Student: The binder covers a run of strands and a neighbouring helix on a coil-containing protein from an unclassified Caudoviricetes phage.

The target: MFIYTVVLEDWSFGELNDAAKYAEFDNPEEAFALHDEIDGVMESNGTGDHLFEGKLYDSVDVKVSRKK

The starting antibody Fv: VH: QVQLKESGPGLVAPSQSLSITCTVSGFSLSHAHINWVRQPPEKGLEWLGMITGNGIKAYNSALKSRLSITKDNSKSQVFLKMNSLQTDDTARYYCAMALPGDVLDYWGQGTLVTVSA VL: NIMMTQSPSSLAVSAGEKVTMSCKSSQSLLDELFDVILLAWYQQKPGQSPKLLIYWADERESGVPDRFTGSGSGTDFTLTINSVQTEDLAVYYCHQSLGKWTFGGGTKLEIK

Folding the sequences together gives this model.
């Protein structure tokens, strides 16, 4: 069984420097819907960034992991 | 169904540039990381680079100065450009989609590029 | 970059025998955020594209026979084929996705 996590990522300088879990879902469609919402916010910002818990992220992804 | 297909030039002269197109069907490029991998004849797999759903790019450090990866989400196409080809760039070039921990893993059939005078 | 070292480079066995091959990484492949090991095994039969066999070090991809078993942790990983079949003739590659992708050099399996 899988869990689908929306993940914020920092790719400064062409490398993955940091990542943060934003939200978890049992349903991949819900995860991708939130992914698209955040991606739209990033595109509408002048910098392409999304602020979360005091840190800036420039990418959003959906990751799959084991459901515990 | 998800499919990836590479289209390239086949034969390229030394010192010229390579351009390969990966056409993706069955899912959105805005949700996917597309990777480029090559394999010289009778040799192993070498990762070249990738482009994220958001358009972030990462490259193999040894090849970075010669590589450019771009995409067009509306056409569902990803593009690989490699400059200054030499004979040791002869390989089968693949595009692939695999996320860490993803149970769906898709590779194209690959396209052979031969660099010969 | 994370280096991946496979051994042996080749081996030949009879059908029905057990095969074990090794992959070693230059650093841990644990993704601490998701608590998964980002180590995969690919099978490449002659003339074919690579095919995913094992992900997260020990999880079989759908449709992969249970004779294929992945194991290991930290930096040491093993692919085992319990009773080799003639269709298992292939090169096997380990792969890490914790950083920029790297592949091992491959282990070529031949059937006598």
């Amino acid at each position: 069984m899988f869990i689908y996590t929306v993940v914020l990522e920092d790719w400064s300088f062409g490398e993955l420097n940091d990542a943060a879990k934003y939200a978890e879902f049992d349903n991949p469609e819900e995860a991708f819907a939130l992914h698209d919402e955040i991606d739209g916010v990033m595109e509408s910002n002048g910098t392409g960034d999304h602020l979360f818990e005091g840190k800036l992220y420039d990418s959003v992804d959906v990751k799959v992991s084991r459901k515990k | 169904q998800v499919q990836l297909k590479e289209s390239g030039p086949g034969l390229v002269a030394p010192s010229q540039s390579l351009s390969i197109t990966c056409t993706v069907s069955g899912f959105s490029l805005s949700h996917a990381h597309i990777n480029w991998v090559r394999q010289p004849p009778e040799k192993g797999l070498e990762w070249l680079g990738m482009i994220t759903g958001n358009g972030i790019k990462a490259y193999n450090s040894a090849l970075k100065s010669r590589l450019s990866i771009t995409k067009d989400n509306s056409k569902s196409q990803v593009f690989l450009k490699m400059n200054s080809l030499q004979t040791d760039d002869t390989a089968r070039y693949y595009c692939a989609m695999a996320l860490p921990g993803d149970v769906l893993d898709y590779w194209g059939q690959g396209t052979l590029v031969t660099v010969s005078a | 970059n994370i280096m991946m070292t496979q051994s042996p480079s080749s081996l030949a066995v009879s059908a029905g025998e057990k095969v074990t091959m090794s992959c070693k990484s230059s650093q841990s492949l644990l993704d601490e955020l998701f608590d998964v090991i980002l180590l995969a095994w690919y099978q490449q039969k002659p003339g074919q594209s690579p095919k995913l066999l094992i992900y997260w070090a020990d999880e079989r991809e759908s449709g992969v026979p249970d004779r294929f078993t992945g194991s290991g942790s930290g930096t040491d990983f093993t692919l085992t084929i319990n009773s080799v079949q003639t269709e298992d003739l292939a090169v096997y590659y380990c792969h890490q996705s914790l950083g920029k992708w790297t592949f091992g050099g491959g282990t070529k399996l031949e059937i006598k």

How should I read the results?

Tutor: Structures and binding changes alike come from a model assessing predicted interfaces, not from measurement. Numbering is sequential along each chain. Binder residues carry VH or VL; the others are the target's.

Student: Does VH H33K/N54Y/P100E make this binder stickier?

Tutor: No, it is predicted to be far less sticky. VH Lys33 forms salt bridges with Glu9 and Asp61 but lies near Lys63, which may repel it. VH Tyr54 abandons the Ser59 hydrogen bond for contact with Met42, Glu43 and Gly48, while VH Glu100 meets nonpolar Val64. Any of these could contribute.

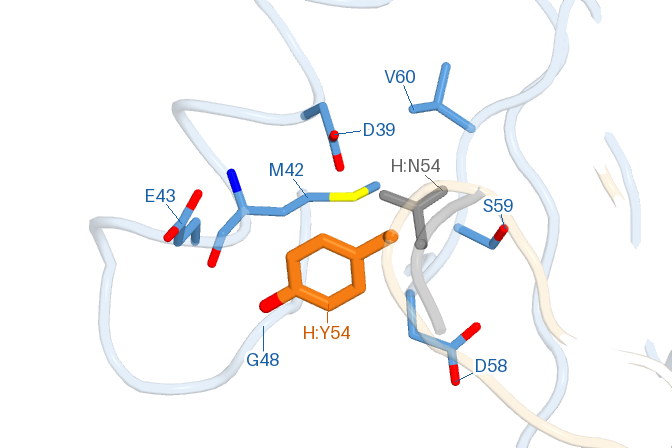
VH N54Y near Ser59, Met42 and Glu43, with the old side chain gray, the new one orange and target residues blue. Throughout, dashed lines are the polar contacts of just the one model drawn; the text follows the consensus of the predictions, so the two can differ.

Student: What's VH H31Y/N54Q with VL D35S likely to do to binding?

Tutor: Likely diminish it greatly. VH Tyr31 keeps its helix contacts and adds His35. VH Gln54 hydrogen-bonds to Asp39 instead of Ser59, and VL Ser35 loses the Lys68 salt bridge. These shifts don't clearly explain so large a drop.

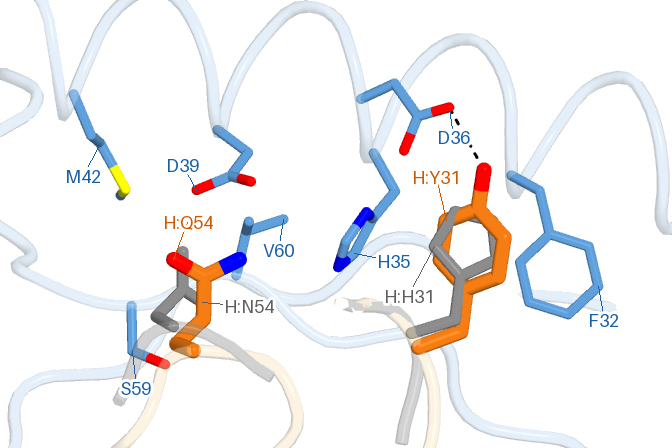
VH N54Q and H31Y beside Phe32, His35, Asp39 and Ser59.

Student: Estimate whether VH G53N/A58S improves, impairs or maintains binding.

Tutor: Likely improves, making this the incumbent. In CDR-H2, where glycine made no steady contact, VH Asn53 hydrogen-bonds to His35 and the Val60 backbone. VH Ser58 bonds to the Gly14 backbone. Both add polar groups within reach of partners, which plausibly helps.

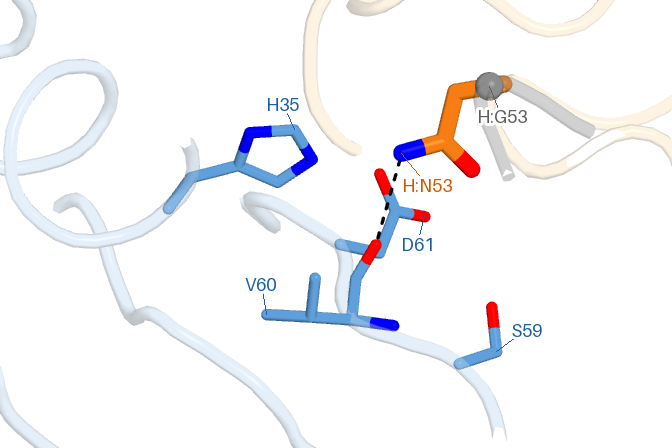
VH G53N beside His35 and Val60.

Student: Where does VH I56V with VL L33A/F34L stand relative to the incumbent?

Tutor: Far behind, by prediction. VH Val56 still touches Trp11, but CDR-L1 loses much of its packing. VL Ala33 no longer rests against Ala19 and Lys21. VL Phe34 spanned Thr5, Val7, Lys21, Lys63 and Ser65, whereas leucine reaches only Lys63.

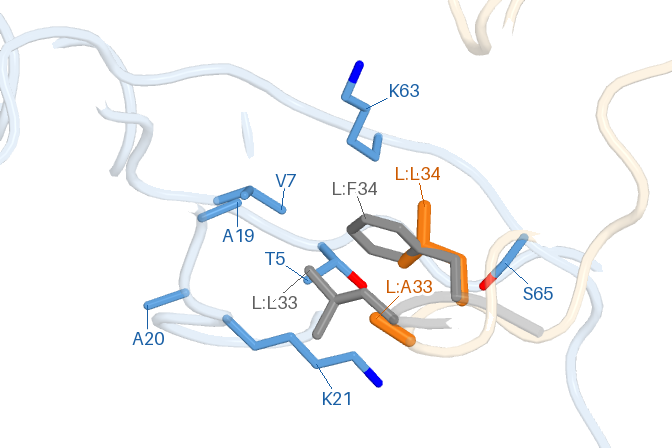
VL F34L and L33A near Val7, Ala19, Lys21 and Lys63.

Student: Tighter or looser predicted binding after VH F27M/N53L?

Tutor: Neither, really. VH Met27 loses contact with Phe32, and VH Leu53 exchanges hydrogen bonds for packing against His35 and Asp61. That packing may compensate.

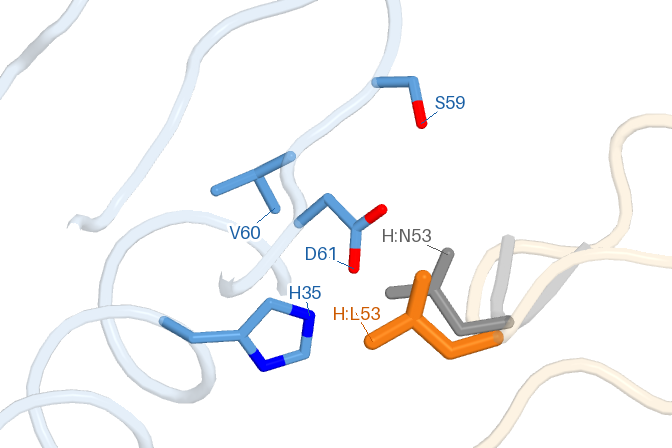
VH N53L beside His35 and Asp61.

Student: Does VL L33D/F34L make it stickier?

Tutor: No, much less sticky in the model. VL Asp33 keeps the backbone hydrogen bond to Lys21 but loses the packing and forms no salt bridge. VL Leu34 again touches only Lys63. With VH unchanged, this pair alone accounts for the drop, probably through lost nonpolar contact.

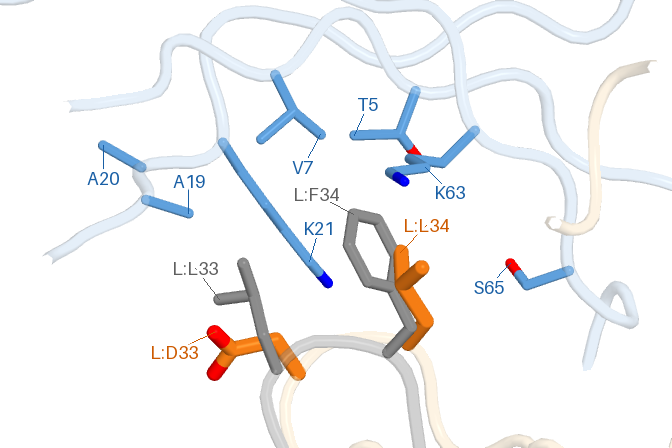
VL F34L and L33D near Ala19, Lys21 and Lys63.

Student: What's VH N54P with VL L33T/F34W likely to do?

Tutor: Likely weaken binding sharply. VH Pro54 cannot donate hydrogen bonds, and those to Asp39, Ser59 and Val60 vanish. VL Thr33 only grazes Lys21. VL Trp34 keeps most of the ring's contacts, so the other two mutations look more suspect.

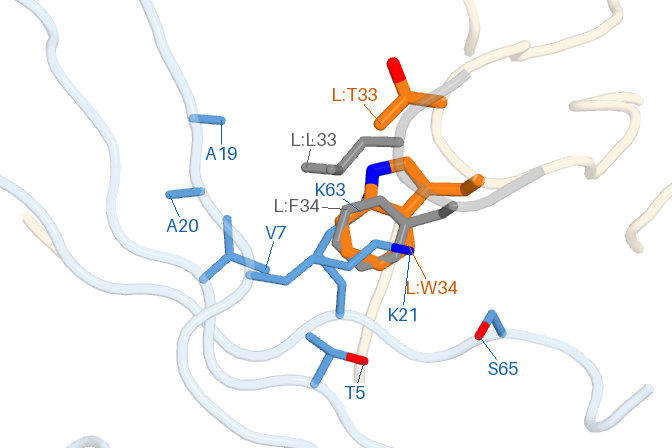
VL F34W and L33T near Thr5, Val7 and Lys21.

Student: What's your estimate for VH N53T with VL F34L/V36H?

Tutor: It likely impairs binding. VH Thr53 loses the His35 bond, and VL Leu34 covers only Thr5 and Lys63. VL His36 gains a bond to the Arg66 backbone, but VL Asp58 loses its salt bridge to that arginine. The milder drop may reflect keeping VL Leu33.

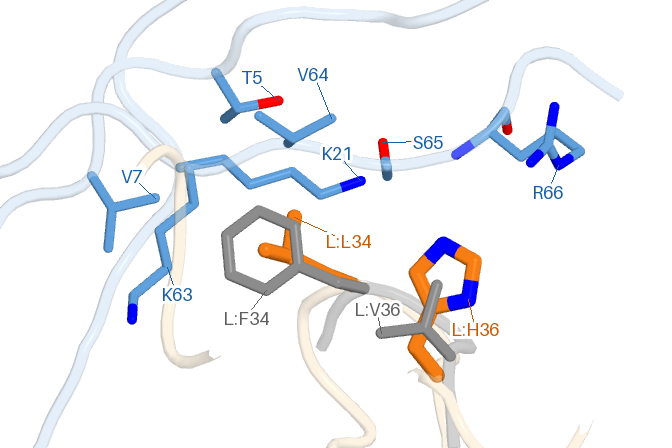
VL F34L and V36H near Thr5, Lys63 and Arg66.

Student: Where does the candidate with VH S30T/N54S and VL V36E stand?

Tutor: Predicted ahead, so it becomes the incumbent. VL Val36 merely touched Ser65; glutamate adds salt bridges to Arg66 and Lys68 and a bond to the Arg66 backbone. VH Ser54 keeps the Ser59 and Val60 bonds, dropping Asp39, while VH Thr30 still only brushes His35. Matching that basic patch is the likeliest benefit, though no candidate isolates it.

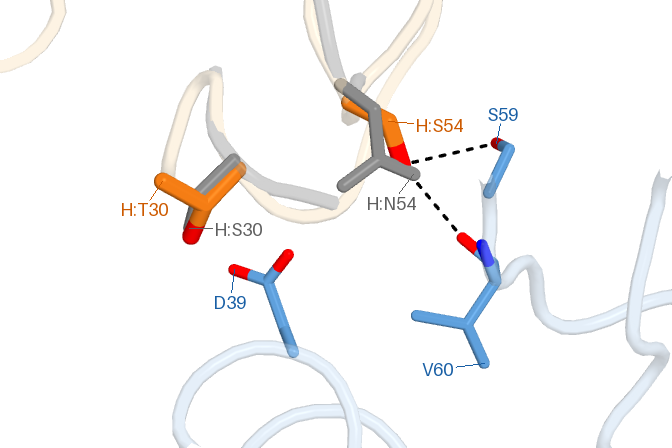
VH N54S and S30T with Asp39, Ser59 and Val60.

Student: Tighter or looser after VH S54A/D102Y with VL F34Y?

Tutor: Neither, the model suggests. VH Ala54 loses its hydrogen bonds but rests on Ser59, and VH Tyr102 settles against Lys63. VL Tyr34 still covers Thr5, Lys21 and Lys63, so a similar ring seems acceptable there.

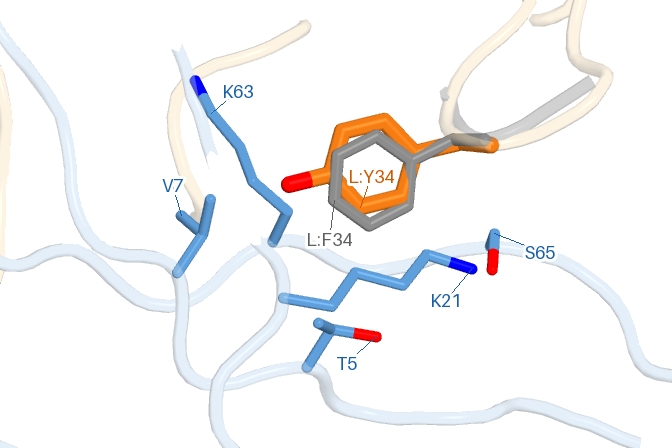
VL F34Y beside Thr5, Lys21 and Lys63.

Student: Does VH S54H/I56L make it stickier?

Tutor: No, about equally sticky, as predicted by the model. VH His54 finds replacement hydrogen bonds with Asp39 and the Asp58 backbone, so that position apparently needn't be small. VH Leu56 preserves the hydrophobic contact with Trp11.

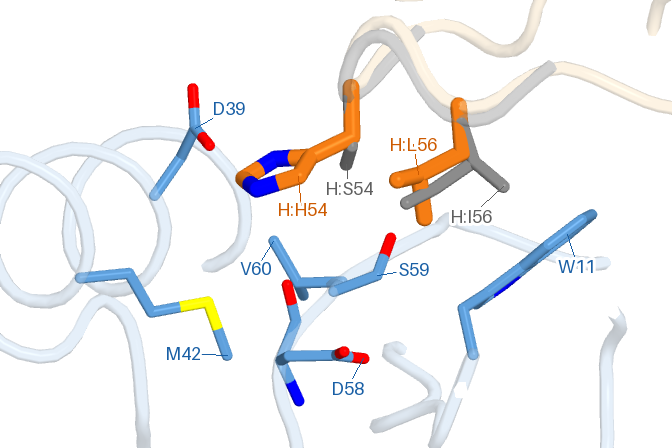
VH S54H and I56L near Trp11, Asp39 and Asp58.

Student: What's VH F27K/N53K with VL D35Y likely to do?

Tutor: Likely nothing. VH Lys53 keeps both hydrogen bonds and adds a salt bridge to Asp39, while VH Lys27 makes no steady contact. VL Tyr35 releases Lys68, and VH His31 loses Phe32 and Asp36. Gains and losses may cancel.

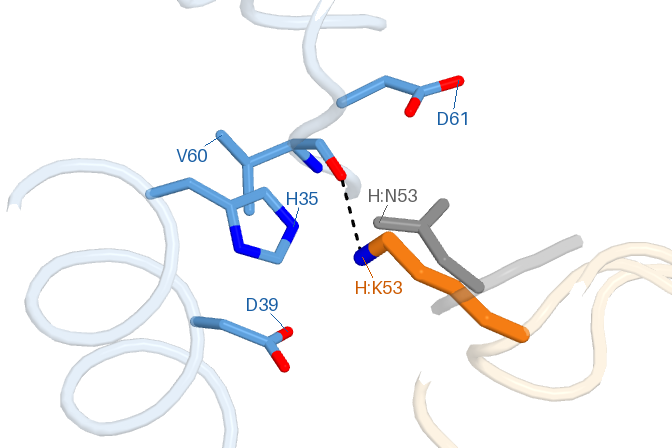
VH N53K beside His35, Asp39 and Val60.

Student: Estimate the effect of VH F27L/P100S.

Tutor: It likely maintains binding. VH Leu27 stays off the target. In CDR-H3, replacing proline frees a backbone NH, and VH Ser100 makes a backbone-to-backbone hydrogen bond with Val64. It gives up Phe32, though, perhaps offsetting the gain.

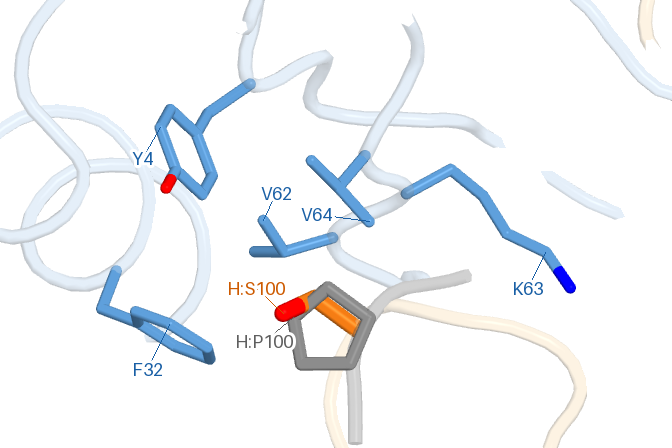
VH P100S near Phe32, Val62 and Val64.

Student: Where does VH P100T/G101L/D102Q stand?

Tutor: Ahead in the predictions, and it takes over as incumbent. VH Thr100 makes that Val64 bond while keeping Phe32, perhaps thanks to its extra methyl. VH Leu101 packs against Val64, and VH Gln102 hydrogen-bonds to Lys63, where their predecessors hardly touched. The three share the credit.

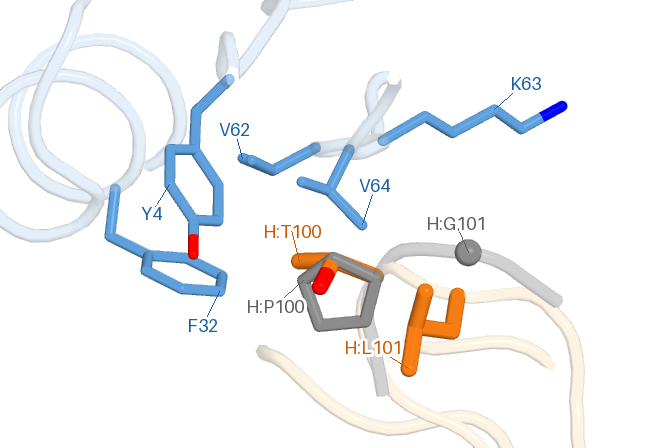
VH P100T and G101L near Phe32, Lys63 and Val64.

Student: Tighter or looser after VH I56F/L99W?

Tutor: No real change is expected. VH Phe56 extends from Trp11 to Asp58 and Ser59, and VH Trp99 reaches Pro28 and Phe32. But VH Met50 leaves Trp11 and VH Ser58 loses its Gly14 bond, so the added bulk may just redistribute contact.

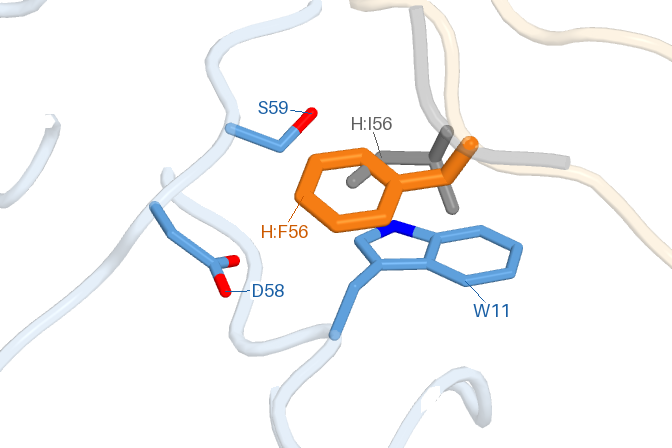
VH I56F beside Trp11, Asp58 and Ser59.

Student: Which design comes out best?

Tutor: The one carrying VH S30T/G53N/N54S/A58S/P100T/G101L/D102Q and VL V36E. It is predicted to bind far better than the start, with a confidently modelled interface.

Its sequence: VH: QVQLKESGPGLVAPSQSLSITCTVSGFSLTHAHINWVRQPPEKGLEWLGMITNSGIKSYNSALKSRLSITKDNSKSQVFLKMNSLQTDDTARYYCAMALTLQVLDYWGQGTLVTVSA VL: NIMMTQSPSSLAVSAGEKVTMSCKSSQSLLDELFDEILLAWYQQKPGQSPKLLIYWADERESGVPDRFTGSGSGTDFTLTINSVQTEDLAVYYCHQSLGKWTFGGGTKLEIK

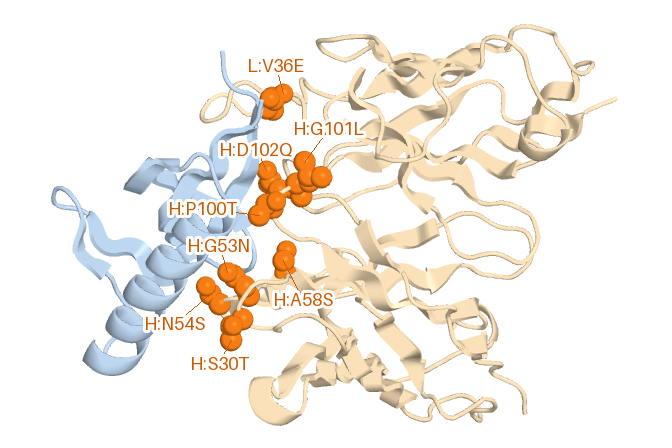
The final complex, target pale blue and binder pale orange, with side chains that differ from the start as orange spheres.

Student: So what does this target want from a binder?

Tutor: The predictions favor leucine at VL 33 and phenylalanine, or perhaps tyrosine, at VL 34, covering the strands around Lys21 and Lys63. They favor acidic residues at VL 36, 58 and 59 around Arg66, with VL Trp56 packed alongside.

In VH, they favor hydrogen-bonding side chains at 53, 54 and 58, although 53 and 54 accept some nonpolar alternatives, and a hydrophobic residue at 56 against Trp11. Threonine, leucine and glutamine at VH 100 to 102 suit the strand from Val62 to Val64.

Avoid shrinking VL 33 and 34 together. Be wary of proline, tyrosine or glutamine at VH 54, each seen only in combinations predicted to bind far worse, and don't assume that extra bulk or another salt bridge will help.